# Nanobody design against a Salinibacter ruber antitoxin

The target was a toxin-antitoxin system antitoxin component (TIGR02293 family) from Salinibacter ruber.

Target sequence: MSQNVMAVPTQRSTETISLPSYLPASEEPATETVEAIREGLPAEVLGWLKERLGLTAEELAGVIHISRRTMSRRKKEGRLKPDESERAVRLIRLYRRAAEVLGGPEEATGWLREKNFALGGETPLQFADTEPGARRVERLLGQIEHGIPT

Starting nanobody, numbered sequentially along the chain: QVQLVESGGGLVQTGDSLRLSCAASGRTSSIYSMGWFRQAPGKERELVAAIRWSDGSTYYADFAKGRFTISRDNAKNMLYLRMSSLKPEDTAVYYCAASSLKVDKYALALFGYWGQGTQVTVSS

Backbone model:
């Protein structure tokens, strides 16, 4: 018997992404996020990002602009610098948004790491290494969320 | 991981029919959905039709409804687009695309695997 294509089952519940305790559950309030960035995130966020997004050290280094040597040094120091922290928060924001739109963390990591025609053949992760690129990735997610016009 | 090869394009006249084929190979068990996109000169690439691989449910762009039929053969890992009543406006490069993401949306940005495209030219 045919399925009702036009009445797709209720969208999957957005799976909750477990964030590190030093980040707000949302970007609200913006003051707490600004303060966390200025203070510098705990260096453990590097390991968290690698694990959750399935990244190599090279991929992470490319997106947040921290060499592998610098990452080792930050782990010994215990904290990222503010600019490094901002880039980490940006990546986490994209990951959360992708999981919301695509239905879960596995879908988000899959999409972020696949080459994308809309991004000229780069992956969303590669594109997210600058603020304009990250905004473009967020815009793509918004387009996906609202579907293709009929 | 997934390789897609289109065939069946060519030069046809207004009113003709044409069937495009797409062979999928590689890690085809990971395919969740497939579709046909097209790109005419000077225009953005646009969805023509899509199909969910598991149950064969279909979606069509408005311009394709009533003229085009998407279908699949799961055993052969083949995707087809039968185009009838072709018009000069249908002139474009047609691309086969696949997505492994378990998302029931067919936005261009969700398709990670693409063929090289096949040219369809419809003359007056």

All structures and outcomes here were computed, and none was confirmed by experiment.

## CDR3 and the target's helices

The first variant combined S57T in the binder's CDR2 with L108I and L110F in CDR3. Predicted affinity declined from that of the starting design. Binder S57 had made no steady contact, whereas L108 had rested on the target's F117 and A118, and L110 on its I144. The variant could not be placed reliably on the target. Branching near the backbone at 108 or a ring at 110 may have spoiled the fit, but the effects could not be separated.

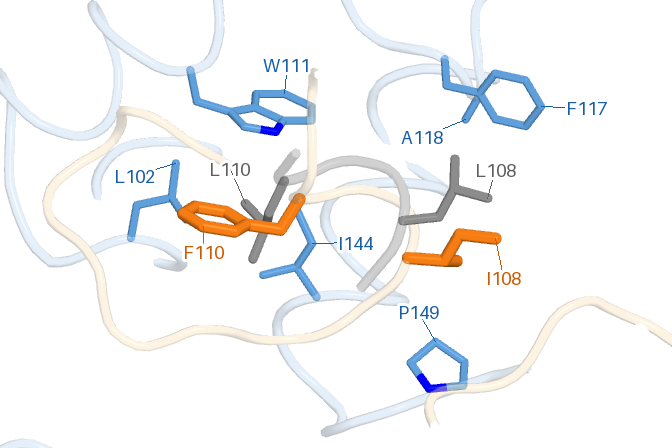
Binder edits L108I and L110F with target W111, F117, A118 and I144, showing old side chains in gray, new ones in orange and target residues in blue. The close-ups each come from a single predicted structure, whose polar contacts are dashed; the description keeps to bonds found in a majority of the models.

Next came V103I in CDR3, and the bottom line was essentially unchanged predicted binding. Like valine, isoleucine lay against the target's helical residues L102 and E107, so its extra carbon found no new partner. Elsewhere, binder W114 gained contact with target F117, while binder K105 lost contact with target I144. The starting sequence remained the working design.

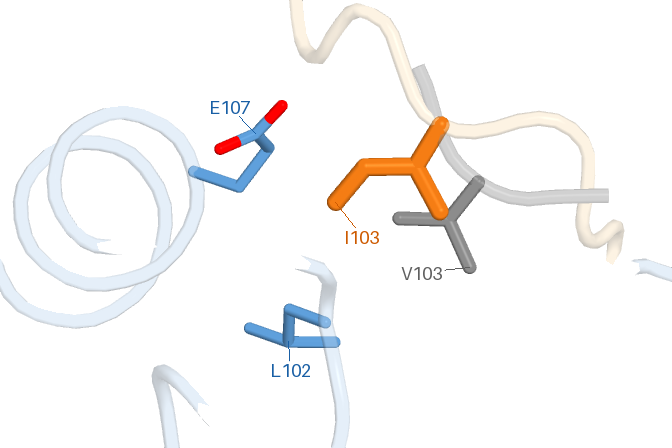
Binder edit V103I with target L102 and E107.

Benchmarked against the working design, a variant with the CDR3 edits L101N, V103R and G112N ranked lower for predicted binding. Binder L101 had touched the target's G110 and W111, V103 had covered its L102 and E107, and G112 had only grazed its E114 and K115. No dependable pose emerged. Replacing two hydrophobic side chains with polar ones plausibly weakened the packing, even with a target glutamate available to the arginine.

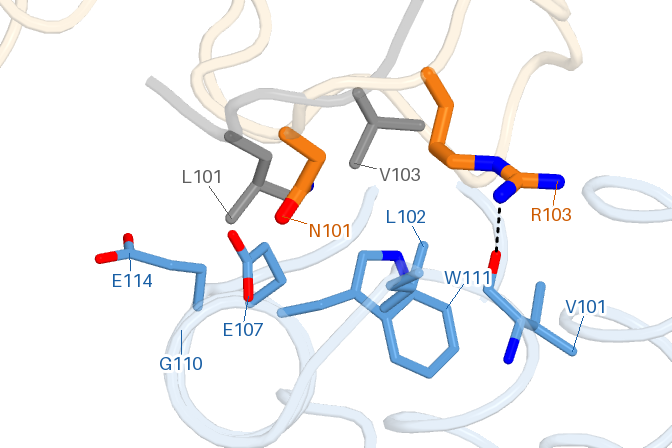
Binder edits L101N and V103R with target L102, E107, G110 and W111.

The combination of S57T, S100G and A107V was also expected to weaken binding, and it was set aside. In CDR3, S100 had just brushed target E114, and A107 had sat against target I144. Glycine may have loosened the loop, or valine may have fitted awkwardly, but without a trustworthy pose the cause stayed open.

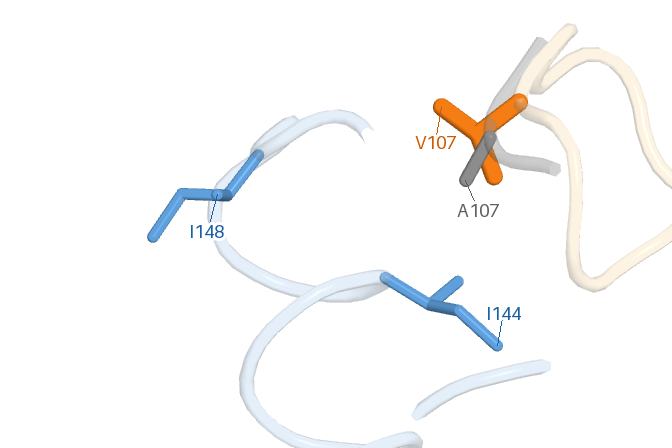
Binder edit A107V with target I144 and I148.

The next variant carried L101Y, A107Y and G112T, all in CDR3. Predicted affinity improved, and this became the working design. Where leucine had met the target's G110 and W111, binder Y101 lay against L102, E107 and W111 and hydrogen-bonded to the W111 backbone. Binder Y107 exchanged alanine's contact with target I144 for packing on Q143 and G147 and a hydrogen bond to the I148 backbone. Binder T112 settled against target E114, which glycine had hardly reached.

The pose also shifted: binder A109 reached target L140, binder W114 met target F117, and binder V103 left target L102. Tyrosine offers both a broad ring for packing and a hydroxyl for hydrogen bonding, which probably suited these surfaces of mixed side chains and accessible backbone. Still, the gain belonged to the three edits together.

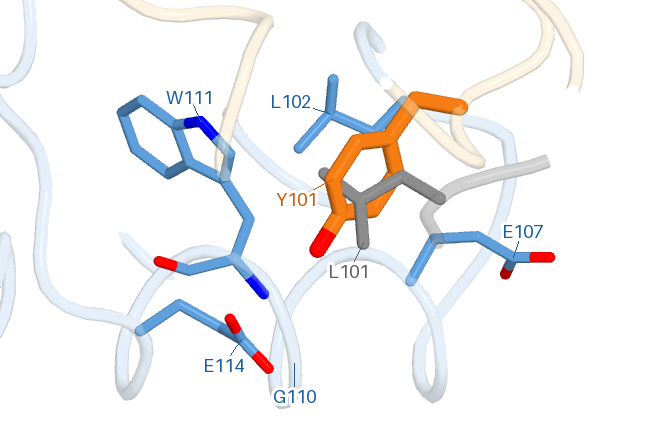
Binder edit L101Y with target L102, E107, G110, W111 and E114.

## The surfaces around target W111 and I144

Y101R, K105Y and L110F were then made together in CDR3. The bottom line was much poorer predicted binding. The edits removed the tyrosine beside target W111, replaced a lysine that skimmed target I144 through G147, and enlarged the leucine resting on target I144. The modelled placement became unreliable, and any of the three could have been responsible.

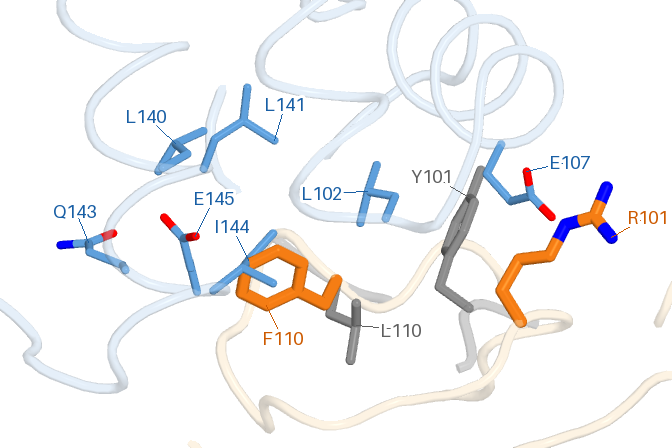
Binder edits Y101R and L110F, with the variant laid onto the earlier design's pose, near target L102, E107, L140 and I144.

Compared with the working design, the single edit Y101M ranked far lower for predicted binding. Methionine is hydrophobic and flexible, but it has neither a ring to spread over the target's L102, E107 and W111 nor a hydroxyl for the W111 backbone. No convincing pose remained, suggesting that hydrophobicity alone was insufficient here.

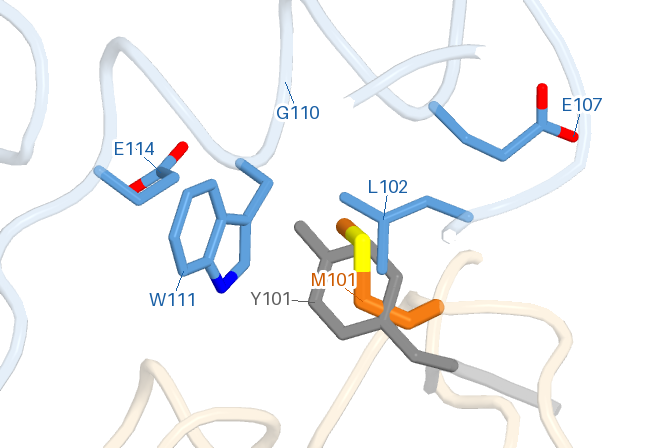
Binder edit Y101M with target L102, E107 and W111.

Y101I was likewise expected to weaken binding sharply. This shorter, branched side chain also lacked the ring and hydroxyl, and its complex was again uncertain. Both single edits showed that the working design depended on Y101, without revealing which feature mattered more. The starting design had managed with leucine, so the dependence may have arisen with the shifted pose. Tyrosine stayed.

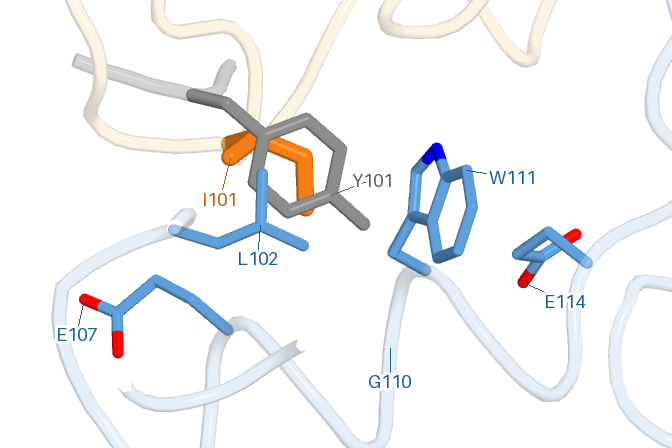
Binder edit Y101I with target L102, E107 and W111.

## CDR2 and the end of the target chain

With Y59H in CDR2, predicted affinity improved over the working design. The tyrosine had made no lasting contact, whereas histidine nestled against P149 and T150, the last residues of the target sequence. Binder K105 also gained a hydrogen bond to the backbone of target I144. The smaller ring, with its polar nitrogens, may have fitted this tail more readily. H59 was carried forward.

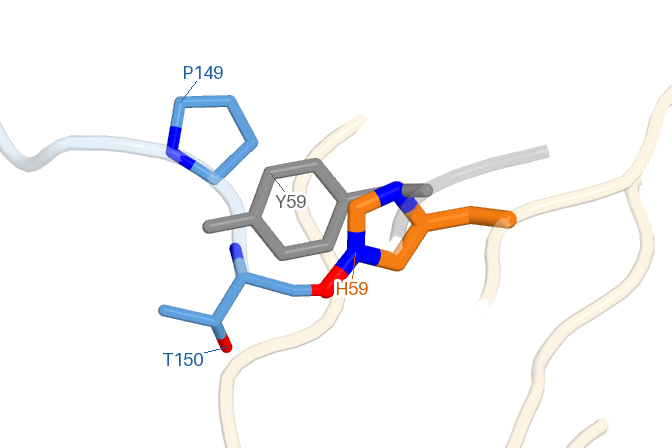
Binder edit Y59H with target P149 and T150.

## CDR3 beside target N116 and L140

For A109F in CDR3, the bottom line was much poorer predicted binding. Binder A109 had used its backbone to hydrogen-bond with the target's W111 and N116, while packing against L140. With phenylalanine, the binder found no well-defined position. A backbone held so close to the target probably left too little room for a ring.

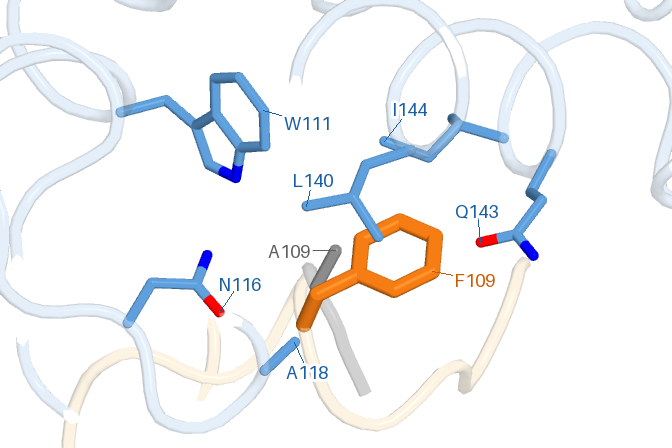
Binder edit A109F with target W111, N116, L140 and I144.

Against the same working design, the Y101L, L108Y and A109Y variant ranked far lower for predicted binding. It gave up the tyrosine at target W111, enlarged the leucine on target F117 and A118, and put another ring at binder position 109. Its pose was unresolved. The result agreed with the earlier single edits at 101 and 109, so it said little about L108Y itself.

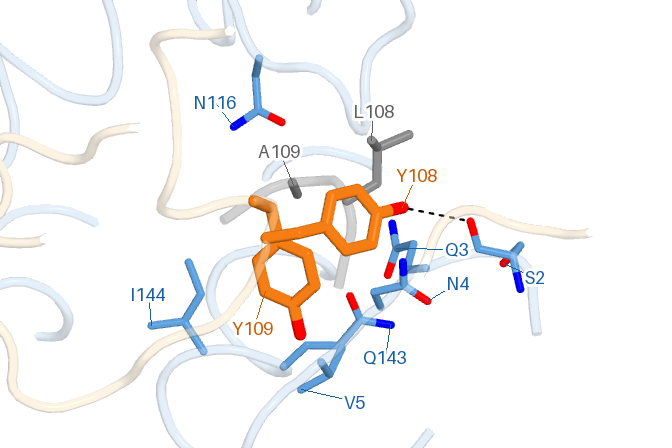
Binder edits L108Y and A109Y with target S2, Q3, N4, V5, N116, Q143 and I144.

A109G was expected to weaken binding too, though less severely. Glycine kept the backbone hydrogen bonds to target W111 and N116 but lost the contact with L140. Binder Y107 picked up target L140 and a hydrogen bond to Q143, while losing its bond to the I148 backbone. The bond from binder K105 to target I144 also disappeared, as did the packing of binder W114 on target F117. A small side chain apparently helped hold the loop in place, and alanine was retained.

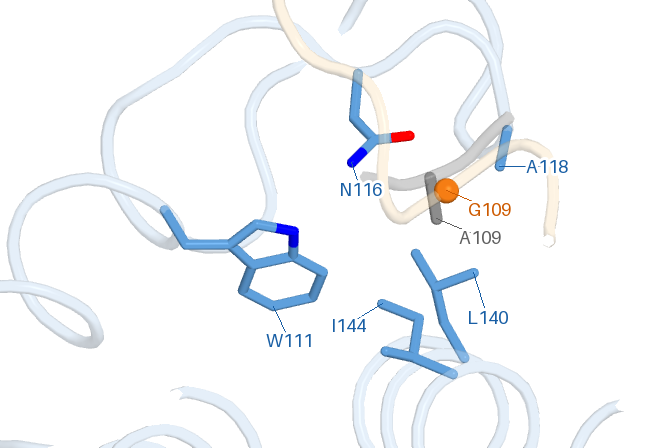
Binder edit A109G with target W111, N116 and L140.

With A109S, predicted affinity improved, and serine entered the working design. It preserved alanine's backbone bonds to target W111 and N116 and its packing on L140. Elsewhere, binder V103 reached target I144, and binder K105 added a hydrogen bond to the backbone of target E145. No new partner was evident for the hydroxyl, so the benefit may have come from a subtle adjustment of the loop. Serine seemed to fill a space that glycine left empty and aromatic rings overfilled.

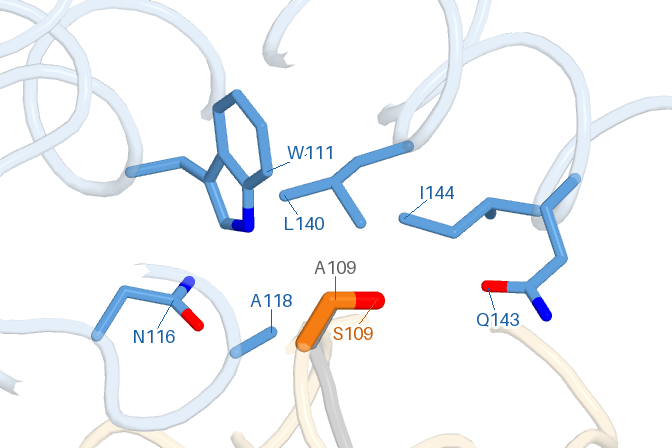
Binder edit A109S with target W111, N116, A118 and L140.

## Around target I144 to T150

The bottom line on K105Y, made alone in CDR3, was much poorer predicted binding. By now, binder K105 hydrogen-bonded to the backbone of target I144, E145 and G147 and lay along G147 and P149. The tyrosine variant yielded no reliable pose. Backbone carbonyls are exposed where a helix ends, and lysine's flexible, positively charged side chain can engage several at once. A rigid, neutral tyrosine presumably could not, and lysine was kept.

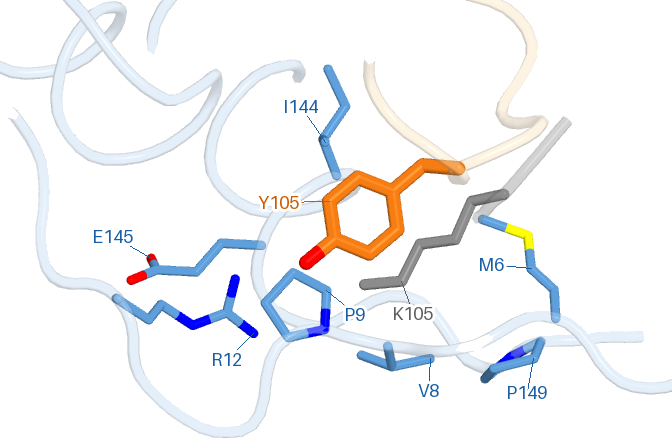
Binder edit K105Y with target M6, V8, P9, R12, I144, E145 and P149.

Measured against the working design in the model, L110V in CDR3 ranked lower for predicted binding. Valine still touched target I144, as leucine had, but binder H59 lost a hydrogen bond it had by then formed with the backbone of target T150. The shorter side chain may have seated the binder differently, although the contacts did not explain this distant effect. Leucine stayed.

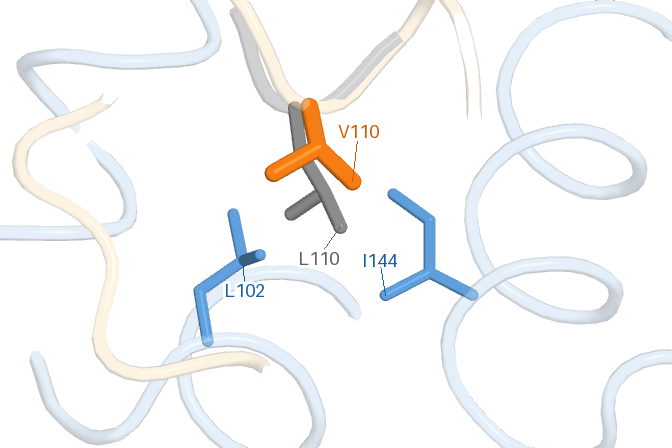
Binder edit L110V with target L102 and I144.

## The interface as a whole

The best design carried Y59H, L101Y, A107Y, A109S and G112T. Its predicted binding was far better than that of the starting nanobody, and its interface was modelled with confidence.

Final sequence: QVQLVESGGGLVQTGDSLRLSCAASGRTSSIYSMGWFRQAPGKERELVAAIRWSDGSTHYADFAKGRFTISRDNAKNMLYLRMSSLKPEDTAVYYCAASSYKVDKYYLSLFTYWGQGTQVTVSS

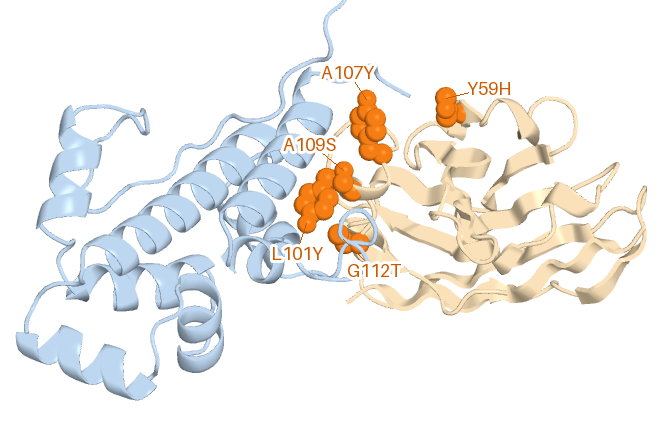
The final complex, with the target in pale blue, the binder in pale orange and side chains that differ from the start as orange spheres.

The predictions favored a CDR3 that combined packing with hydrogen bonds to the target's backbone. They preferred tyrosine at binder position 101, against target L102, E107 and W111, and lysine at 105, where the target's last helix ended. Position 109 needed a small side chain beside target L140, with serine the best of those tried. Leucine at 110 suited target I144, and histidine at 59 suited the tail at target T150.

Other binder residues supported the interface, though their individual contributions were not established. Y107 lay along target Q143, I144 and G147 and bonded to the I148 backbone, V103 touched target I144, Y106 met target T150, and T112 met target E114. L108 and the framework residues R45 and W114 gathered around target F117.

The predictions argued against aliphatic replacements for the binder's Y101, tyrosine at 105, either a ring or glycine at 109, and shortening L110 to valine. On this target, they favored large side chains where there was surface to cover and a small one where the binder's backbone came close.